A binder for this site on the YggU-like protein from Pleosporineae faces a mixed chemical problem: greasy side chains on strands and helices lie among polar backbone groups and near a glutamate-rich tail. Covering the nonpolar surface releases water, but any polar group buried along the way needs a new partner.

Target sequence: MSTPAIRFVAARGPKGQTLATIQLLCHVKPGVSANREGIGSVSDELIQVCVAAQAREGEANKAVREVIADALKVPKSDVDIAKGMKSREKAVAVNLTNTIGTPEEEVE

Starting design, a helical minibinder of 93 residues: SSKKSFLRLMRGLVKEIEDEEKREFLESLLDEYEKASEEEVEEVLRRVKRKVKSPEFKRMLRESKDPAITALFQFLIRVLLAFLEFMIRRRRQ

Modelled complex:
Amino acid sequence: MSTPAIRFVAARGPKGQTLATIQLLCHVKPGVSANREGIGSVSDELIQVCVAAQAREGEANKAVREVIADALKVPKSDVDIAKGMKSREKAVAVNLTNTIGTPEEEVE
Amino acid sequence: SSKKSFLRLMRGLVKEIEDEEKREFLESLLDEYEKASEEEVEEVLRRVKRKVKSPEFKRMLRESKDPAITALFQFLIRVLLAFLEFMIRRRRQ
């Protein structure tokens, strides 16, 4: 096992600010029914993400961002496809910087 | 299993938290989940939700010194909650 499915990355931005991101290594399963959209499984190396969208690049990428943002309860603007825009194997980046200082969770 | 893989991933990430109190808080939650049966997962979720509303948790966030560590800590709590909800939904299907 060389790269875990979830890893934390902290770095400094060009202006010296702290950038905190999470990288998710995802395998996209397209074309599922709408009620099956979501996280399909979690393994040491990959997270399976099931989307109703067809395998077309833009539709799948948008759907993956939405599934991840919804699952983690973060804004879609904080979720980007960092690698694999044209692949079913995608590296998804979640920006954590905007989360600092205001917990959103308190779910009933 | 997804549970075993999830726990390994989470414990690895928890070690990245250079804050002993935050690490112990999260490790305790992961230990509770690890010991729980499939029937007990909803109770674990309720306990985690209660703990993140506690004065202890709120104090840890207020007194945090490193933004990156605080962000990772809060994120791992969200991931745990999300995964517990995922496991509950899979069991009900």

Every structure here, and every gain, loss or tie in binding, is computed rather than measured. Mutations are always in the binder, and each variant is made from and compared with the working design, the best so far.

## Variant 1: L9I

Q: In the model, does L9I tighten or loosen the complex?

A: It loosens it. Leu9, in the binder's first helix, packs against target Pro4, Ala5, Ile6 and Asp44, while isoleucine reaches only the last two. Branching closer to the backbone probably costs reach, and also suits a helix less well.

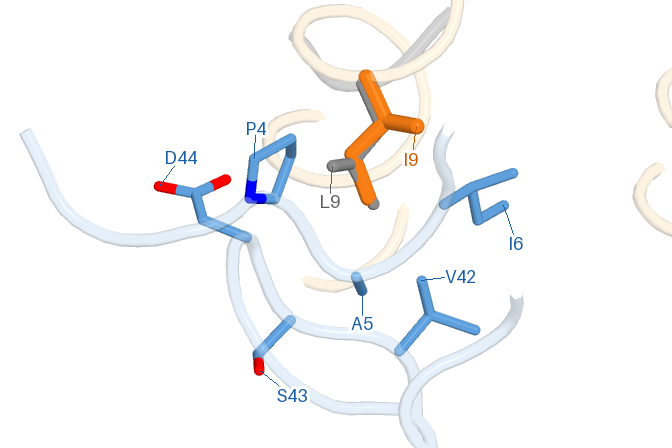
L9I near target Pro4, Ala5, Ile6 and Asp44, with the old side chain gray, the new one orange and target residues blue. Only one of the repeated predictions is pictured each time, with dashes for its possible hydrogen bonds; some don't hold up in repeat predictions, and the text doesn't count them.

## Variant 2: R8Q

Q: Is R8Q predicted to impair binding?

A: Yes. Arg8, also in the first helix, forms a salt bridge with target Asp44. Neutral glutamine finds no lasting partner and the binder docks differently, suggesting that the charge pair helps position this helix.

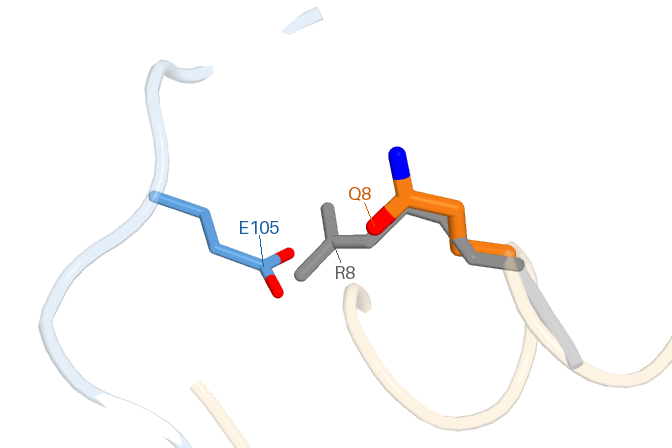
R8Q with target Glu105, the old binder laid onto the new pose.

## Variant 3: V52I

Q: Does V52I compromise modelled binding?

A: No, binding is about the same. Val52, in the third helix, has no steady hold on the target, whereas isoleucine meets target Pro103 and Glu104. Binder Lys53, Ile77 and Arg78 also gain contacts with that tail, to no net benefit. Valine stays.

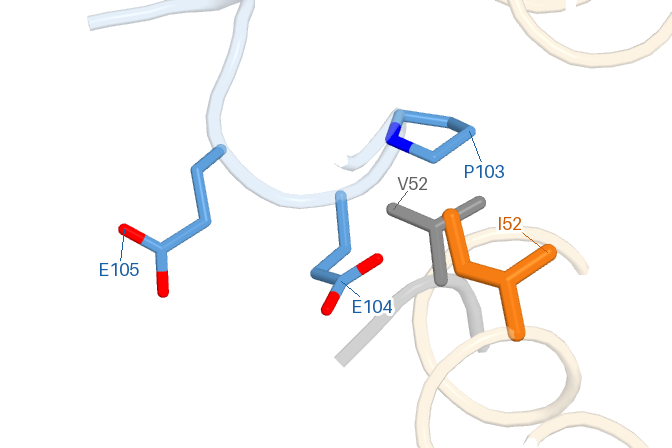
V52I beside target Pro103, Glu104 and Glu105.

## Variant 4: L9Y and F86I

Q: With L9Y and F86I, is the binder expected to bind less or more avidly?

A: Far less avidly. Binder Leu9 lies against the target's N-terminal stretch, and Phe86, in the fifth helix, covers target Ile39 and Gly40. The variant cannot be placed reliably, so its contacts are unknown. Tyrosine may crowd one patch or isoleucine underfill the other; the two effects cannot be separated.

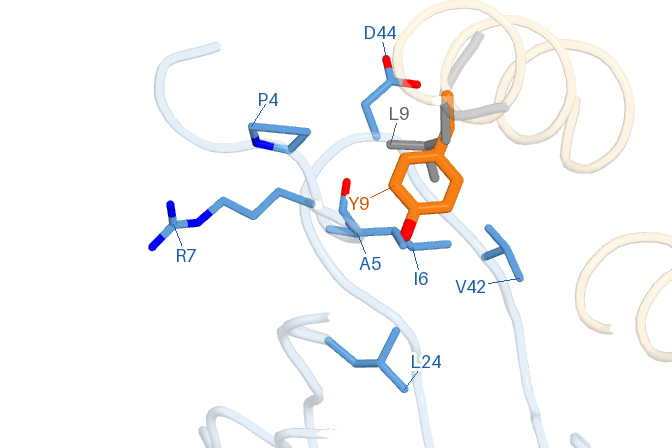
L9Y laid onto the earlier pose, near target Pro4, Ala5, Ile6 and Asp44.

## Variant 5: R90W

Q: Is the R90W variant predicted to bind more strongly?

A: No, it appears weaker. Arg90, late in the fifth helix, hydrogen-bonds to the backbone of target Gly40. Tryptophan makes no persistent contact, so a polar link is apparently lost with no packing in return.

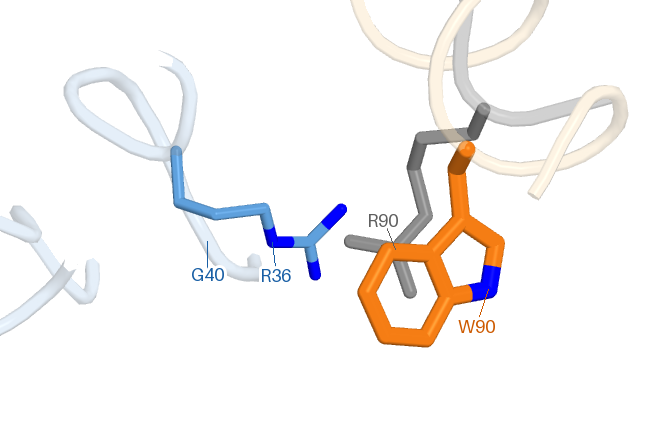
R90W near target Arg36 and Gly40.

## Variant 6: V52A

Q: Does V52A tighten or loosen the computed complex?

A: It tightens it, and V52A enters the working design. Valine sits clear of the target and alanine only grazes target Glu104, so contacts explain little. Alanine favors helices more than valine or isoleucine does, and may steady the binder's third helix.

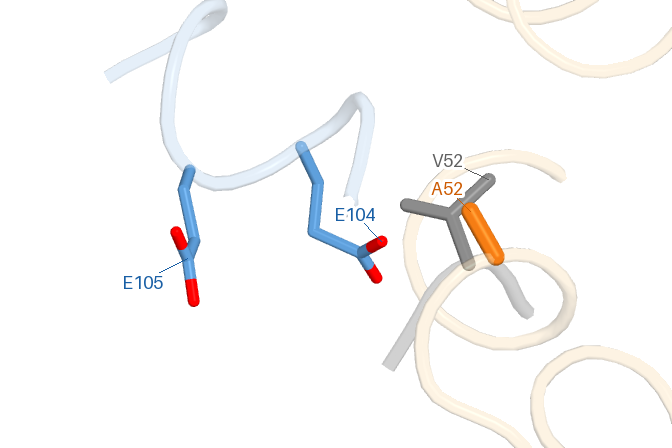
V52A beside target Glu104 and Glu105.

## Variant 7: L13T and A52W

Q: Do L13T and A52W together impair predicted binding?

A: Yes, severely, and no dependable complex emerges. Leu13, in the first helix, had rested on target Ile6, Arg7 and Phe8, a largely nonpolar patch that small, polar threonine would cover poorly. Tryptophan also puts great bulk where binder Ala52 just brushed target Glu104. Either could be responsible.

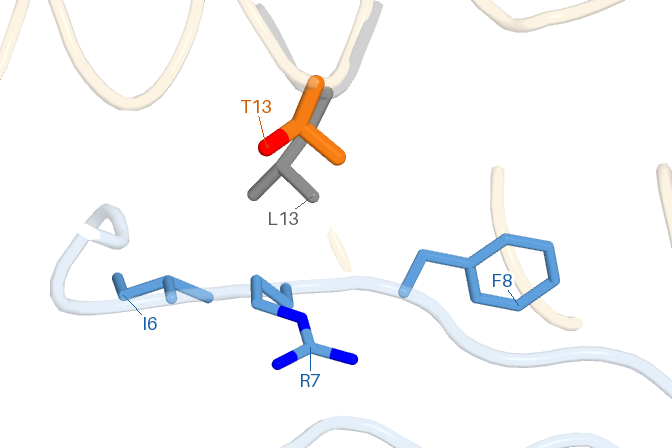
L13T laid onto the earlier pose, beside target Ile6, Arg7 and Phe8.

## Variant 8: L9I

Q: With Ala52 now in the binder, does L9I compromise modelled binding?

A: Yes, as it did before. Isoleucine again keeps target Ile6 and Asp44 but loses Pro4 and Ala5. The repeat supports the idea that leucine's shape matters here beyond its greasiness.

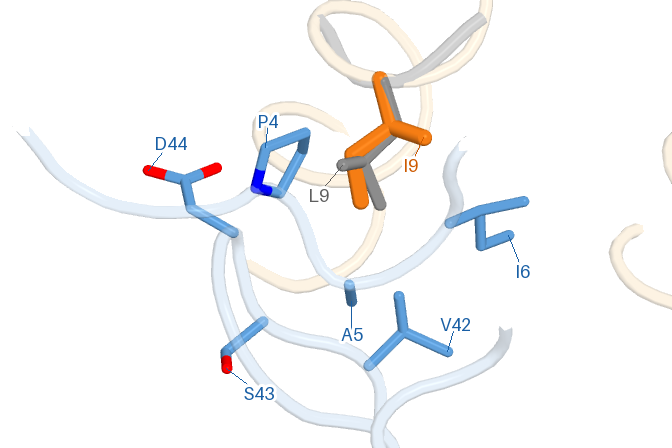
L9I among target Pro4, Ala5, Ile6 and Asp44.

## Variant 9: F57L and F83Y

Q: Is the variant with F57L and F83Y expected to bind less or more avidly?

A: Less avidly. In the fourth helix, Leu57 gains a contact with target Pro103 that phenylalanine lacked. In the fifth, Phe83 packs on target Val42, which tyrosine hardly reaches. A hydroxyl may be unwelcome beside that nonpolar side chain, though this pair alone cannot assign the loss.

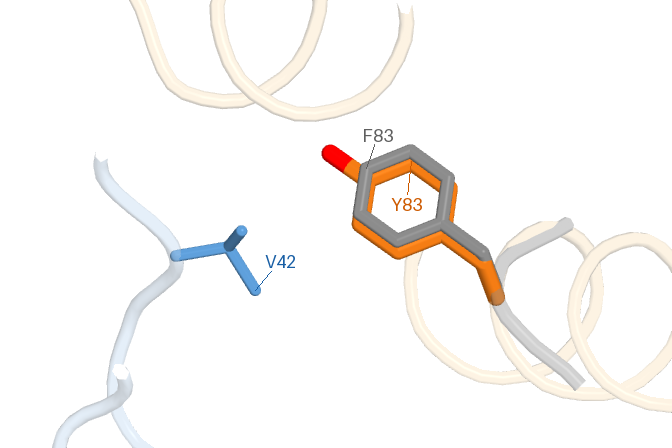
F83Y beside target Val42.

## Variant 10: R78K

Q: Is the R78K variant predicted to bind more strongly?

A: No, it appears comparable, and arginine stays. Arg78, in the fifth helix, has a salt bridge with target Glu106. Lysine gives this up and skims target Leu72, Lys73 and Val74, while binder Phe75 gains target Val94. The bridge seems dispensable, or the new packing offsets it.

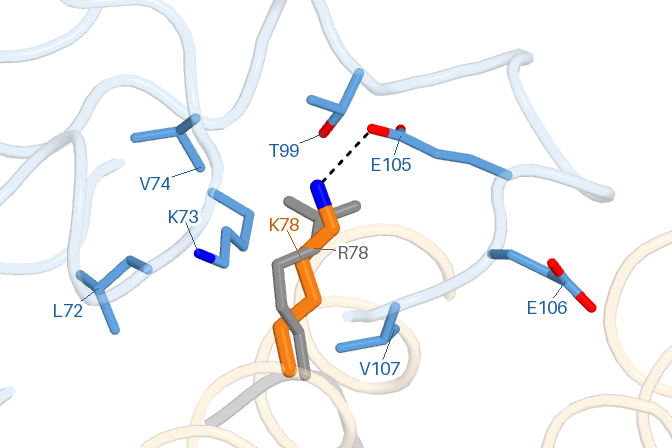
R78K near target Leu72, Lys73, Val74 and Glu106.

## Variant 11: S2V

Q: In the model, does S2V tighten or loosen the complex?

A: It loosens it. Ser2, in the binder's opening loop, hydrogen-bonds to the backbone of target Val42. Valine has no hydroxyl and ends up against target Pro103 and Glu106 in a different docking arrangement. The serine plausibly helps hold the original orientation.

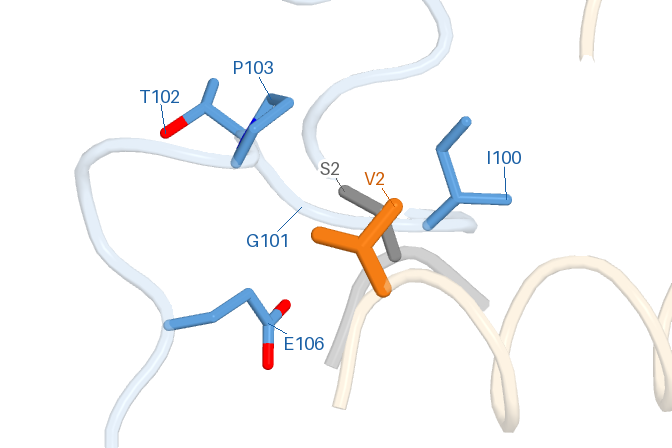
S2V near target Pro103 and Glu106, the old binder laid onto the new pose.

## Variant 12: F57L

Q: Does F57L alone impair predicted binding?

A: No, binding is left essentially intact, and Phe57 stays. Neither side chain engages the target consistently here. This points to F83Y as the likely cause of the loss in variant 9.

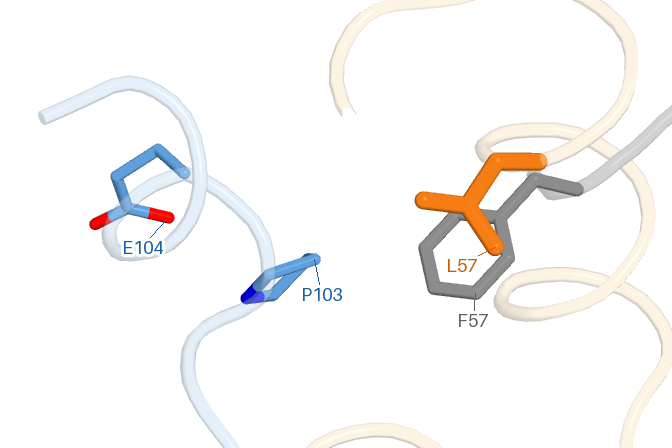
F57L near target Pro103 and Glu104.

## Variant 13: F75M and L81M

Q: Do F75M and L81M compromise modelled binding?

A: No, they strengthen it, and both join the working design. In the fifth helix, Met75 keeps phenylalanine's partners, target Ile22, Leu72 and Leu96, while Met81 touches target Val107 more lightly than leucine did. Binder Glu16, Lys53 and Val79 gain packing on target Phe8, Glu106 and Leu72, respectively. Flexible methionines may let the surfaces settle together, but neither mutation can be credited alone.

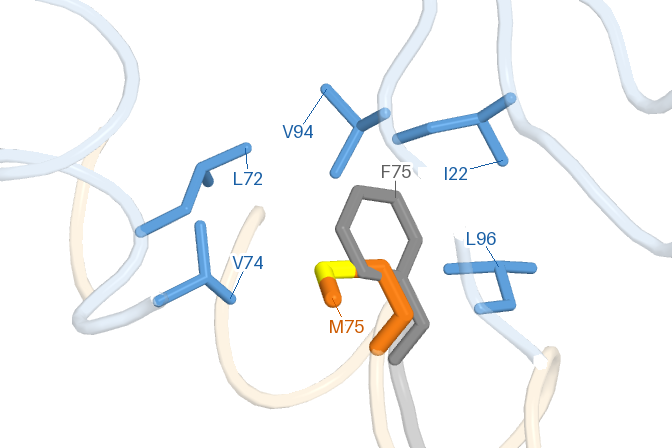
F75M among target Ile22, Leu72 and Leu96.

## Variant 14: S1W

Q: Is the S1W variant expected to bind less or more avidly?

A: Much less avidly. Ser1, at the binder's tip, only brushes target Val42. In a different pose, tryptophan lies against target Phe8, Ala20, Thr21, Ile22, Leu96 and Ile100 and hydrogen-bonds to the backbone of Val9. The fifth helix normally uses much of this patch, so the ring probably competes with the binder's own interface.

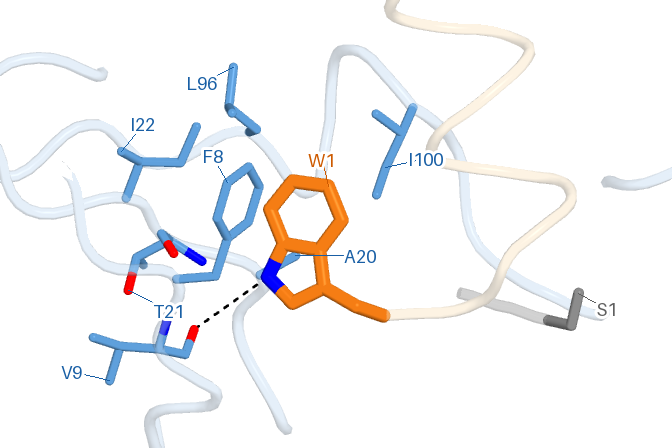
S1W near target Phe8, Ile22, Leu96 and Ile100, the old binder laid onto the new pose.

## Variant 15: V79P

Q: Is the V79P variant predicted to bind more strongly?

A: Yes, and it becomes the working design. Val79 packs on target Leu72; proline adds target Lys73, and the binder shifts. Binder Ser2 releases target Val42, Ser5 trades target Ser43 and Asp44 for a hydrogen bond to the Gly40 backbone, and Arg8 packs on Val42 and bonds to its backbone. Proline lacks a backbone NH and usually disturbs helices, so a bend in the fifth helix may permit this new fit.

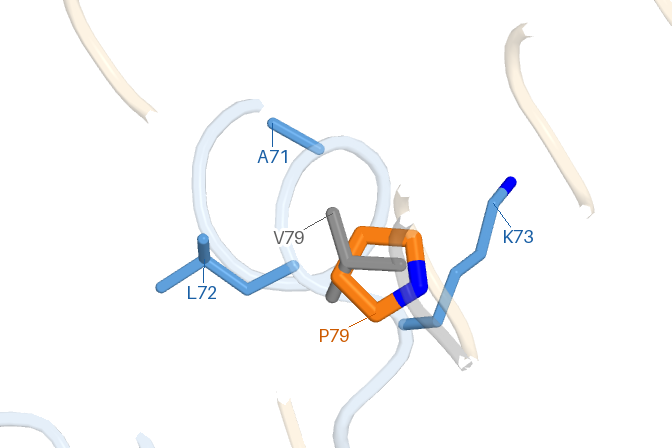
V79P beside target Ala71, Leu72 and Lys73, the old binder laid onto the new pose.

## Variant 16: S5D

Q: Does S5D tighten or loosen the computed complex?

A: It loosens it greatly. Ser5, in the first helix, bonds to the backbone of target Gly40, whereas aspartate bonds to and packs on target Ile39. The binder slides, losing Arg8's bond to target Val42 and Glu16's contacts with target Arg7 and Phe8, and new contacts do not compensate. A carboxylate cannot donate a hydrogen bond as a hydroxyl can, which may force the move.

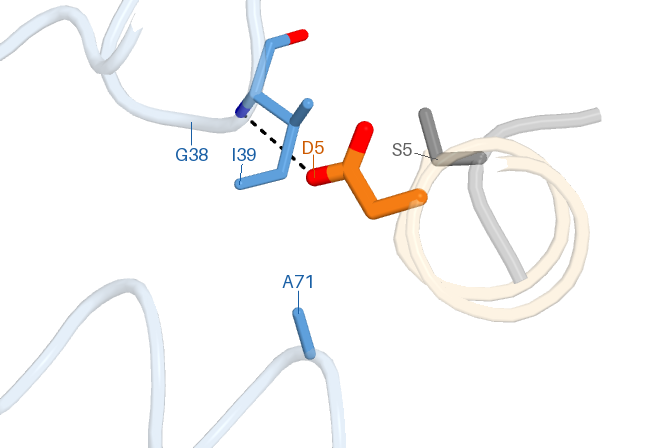
S5D near target Gly38, Ile39 and Ala71, the old binder laid onto the new pose.

## Variant 17: L72R

Q: Is L72R predicted to impair binding?

A: Yes, heavily. The binder's Leu72, in the fifth helix, nestles among target Phe8, Ile22 and Leu96. Arginine retains only Phe8, and the binder moves, breaking the bonds from its Ser5 and Arg8 to target Gly40 and Val42. Burying a charge in this greasy cluster is probably too costly.

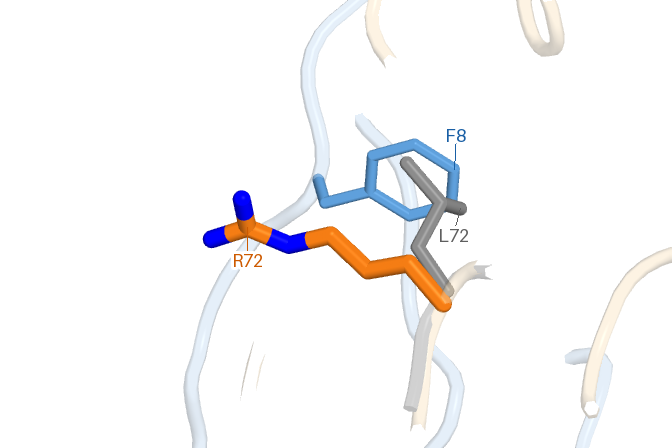
L72R beside target Phe8, the old binder laid onto the new pose.

## Variant 18: I69F

Q: Does I69F compromise modelled binding?

A: Yes, by a wide margin. Ile69, early in the fifth helix, packs on target Phe8, but phenylalanine holds no steady contact. Again the binder shifts, with Ser5 moving to target Ile39 and Arg8 leaving target Val42. The larger, rigid ring apparently cannot fit where isoleucine does.

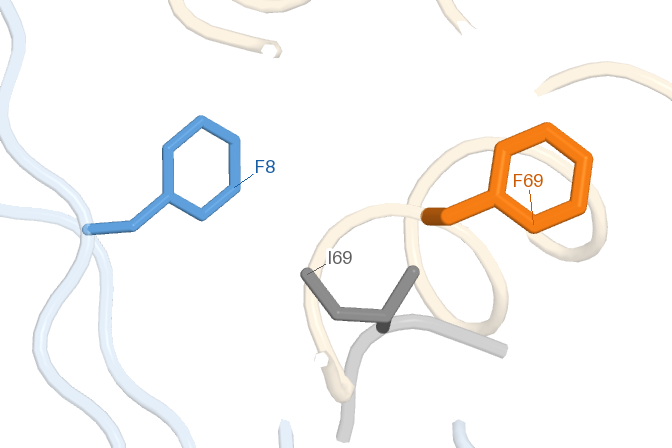
I69F beside target Phe8.

## What the target asks of a binder

The best design overall is variant 15, which carries V52A, F75M, V79P and L81M. Its modelled interface is confident, and it is predicted to bind far better than the start.

Final sequence: SSKKSFLRLMRGLVKEIEDEEKREFLESLLDEYEKASEEEVEEVLRRVKRKAKSPEFKRMLRESKDPAITALFQMLIRPLMAFLEFMIRRRRQ

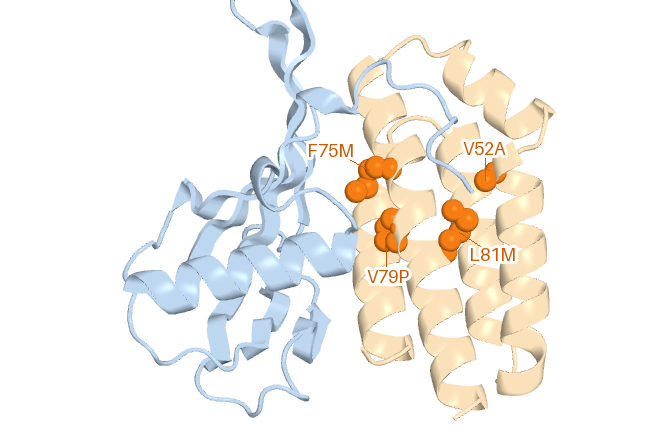
The final complex, with the target pale blue, the binder pale orange and side chains that differ from the start as orange spheres.

The predictions favor aliphatic side chains over the target's Ile6, Phe8, Ile22 and Leu96, supplied by binder Leu13, Ile69 and Leu72. Binder Met75 and Pro79 extend this cover to the target's Leu72. At the edges, they favor polar groups that meet the target's backbone: binder Ser5 with Gly40, Arg8 with Val42, Glu16 with Phe8 and Gln74 with Thr102. Small alanine suits binder position 52, while extra contact with the acidic tail brings no reliable gain.

The predictions disfavor charge at binder positions 5 and 72, aromatic rings at 1 and 69, and loss of arginine at 8. Before the shift in pose, they also prefer Ser2, Leu9, Arg90 and probably Phe83 to the replacements tried, although none is a steady contact in the final complex. Throughout, keeping the binder well seated appears to matter more than adding contacts at any one residue.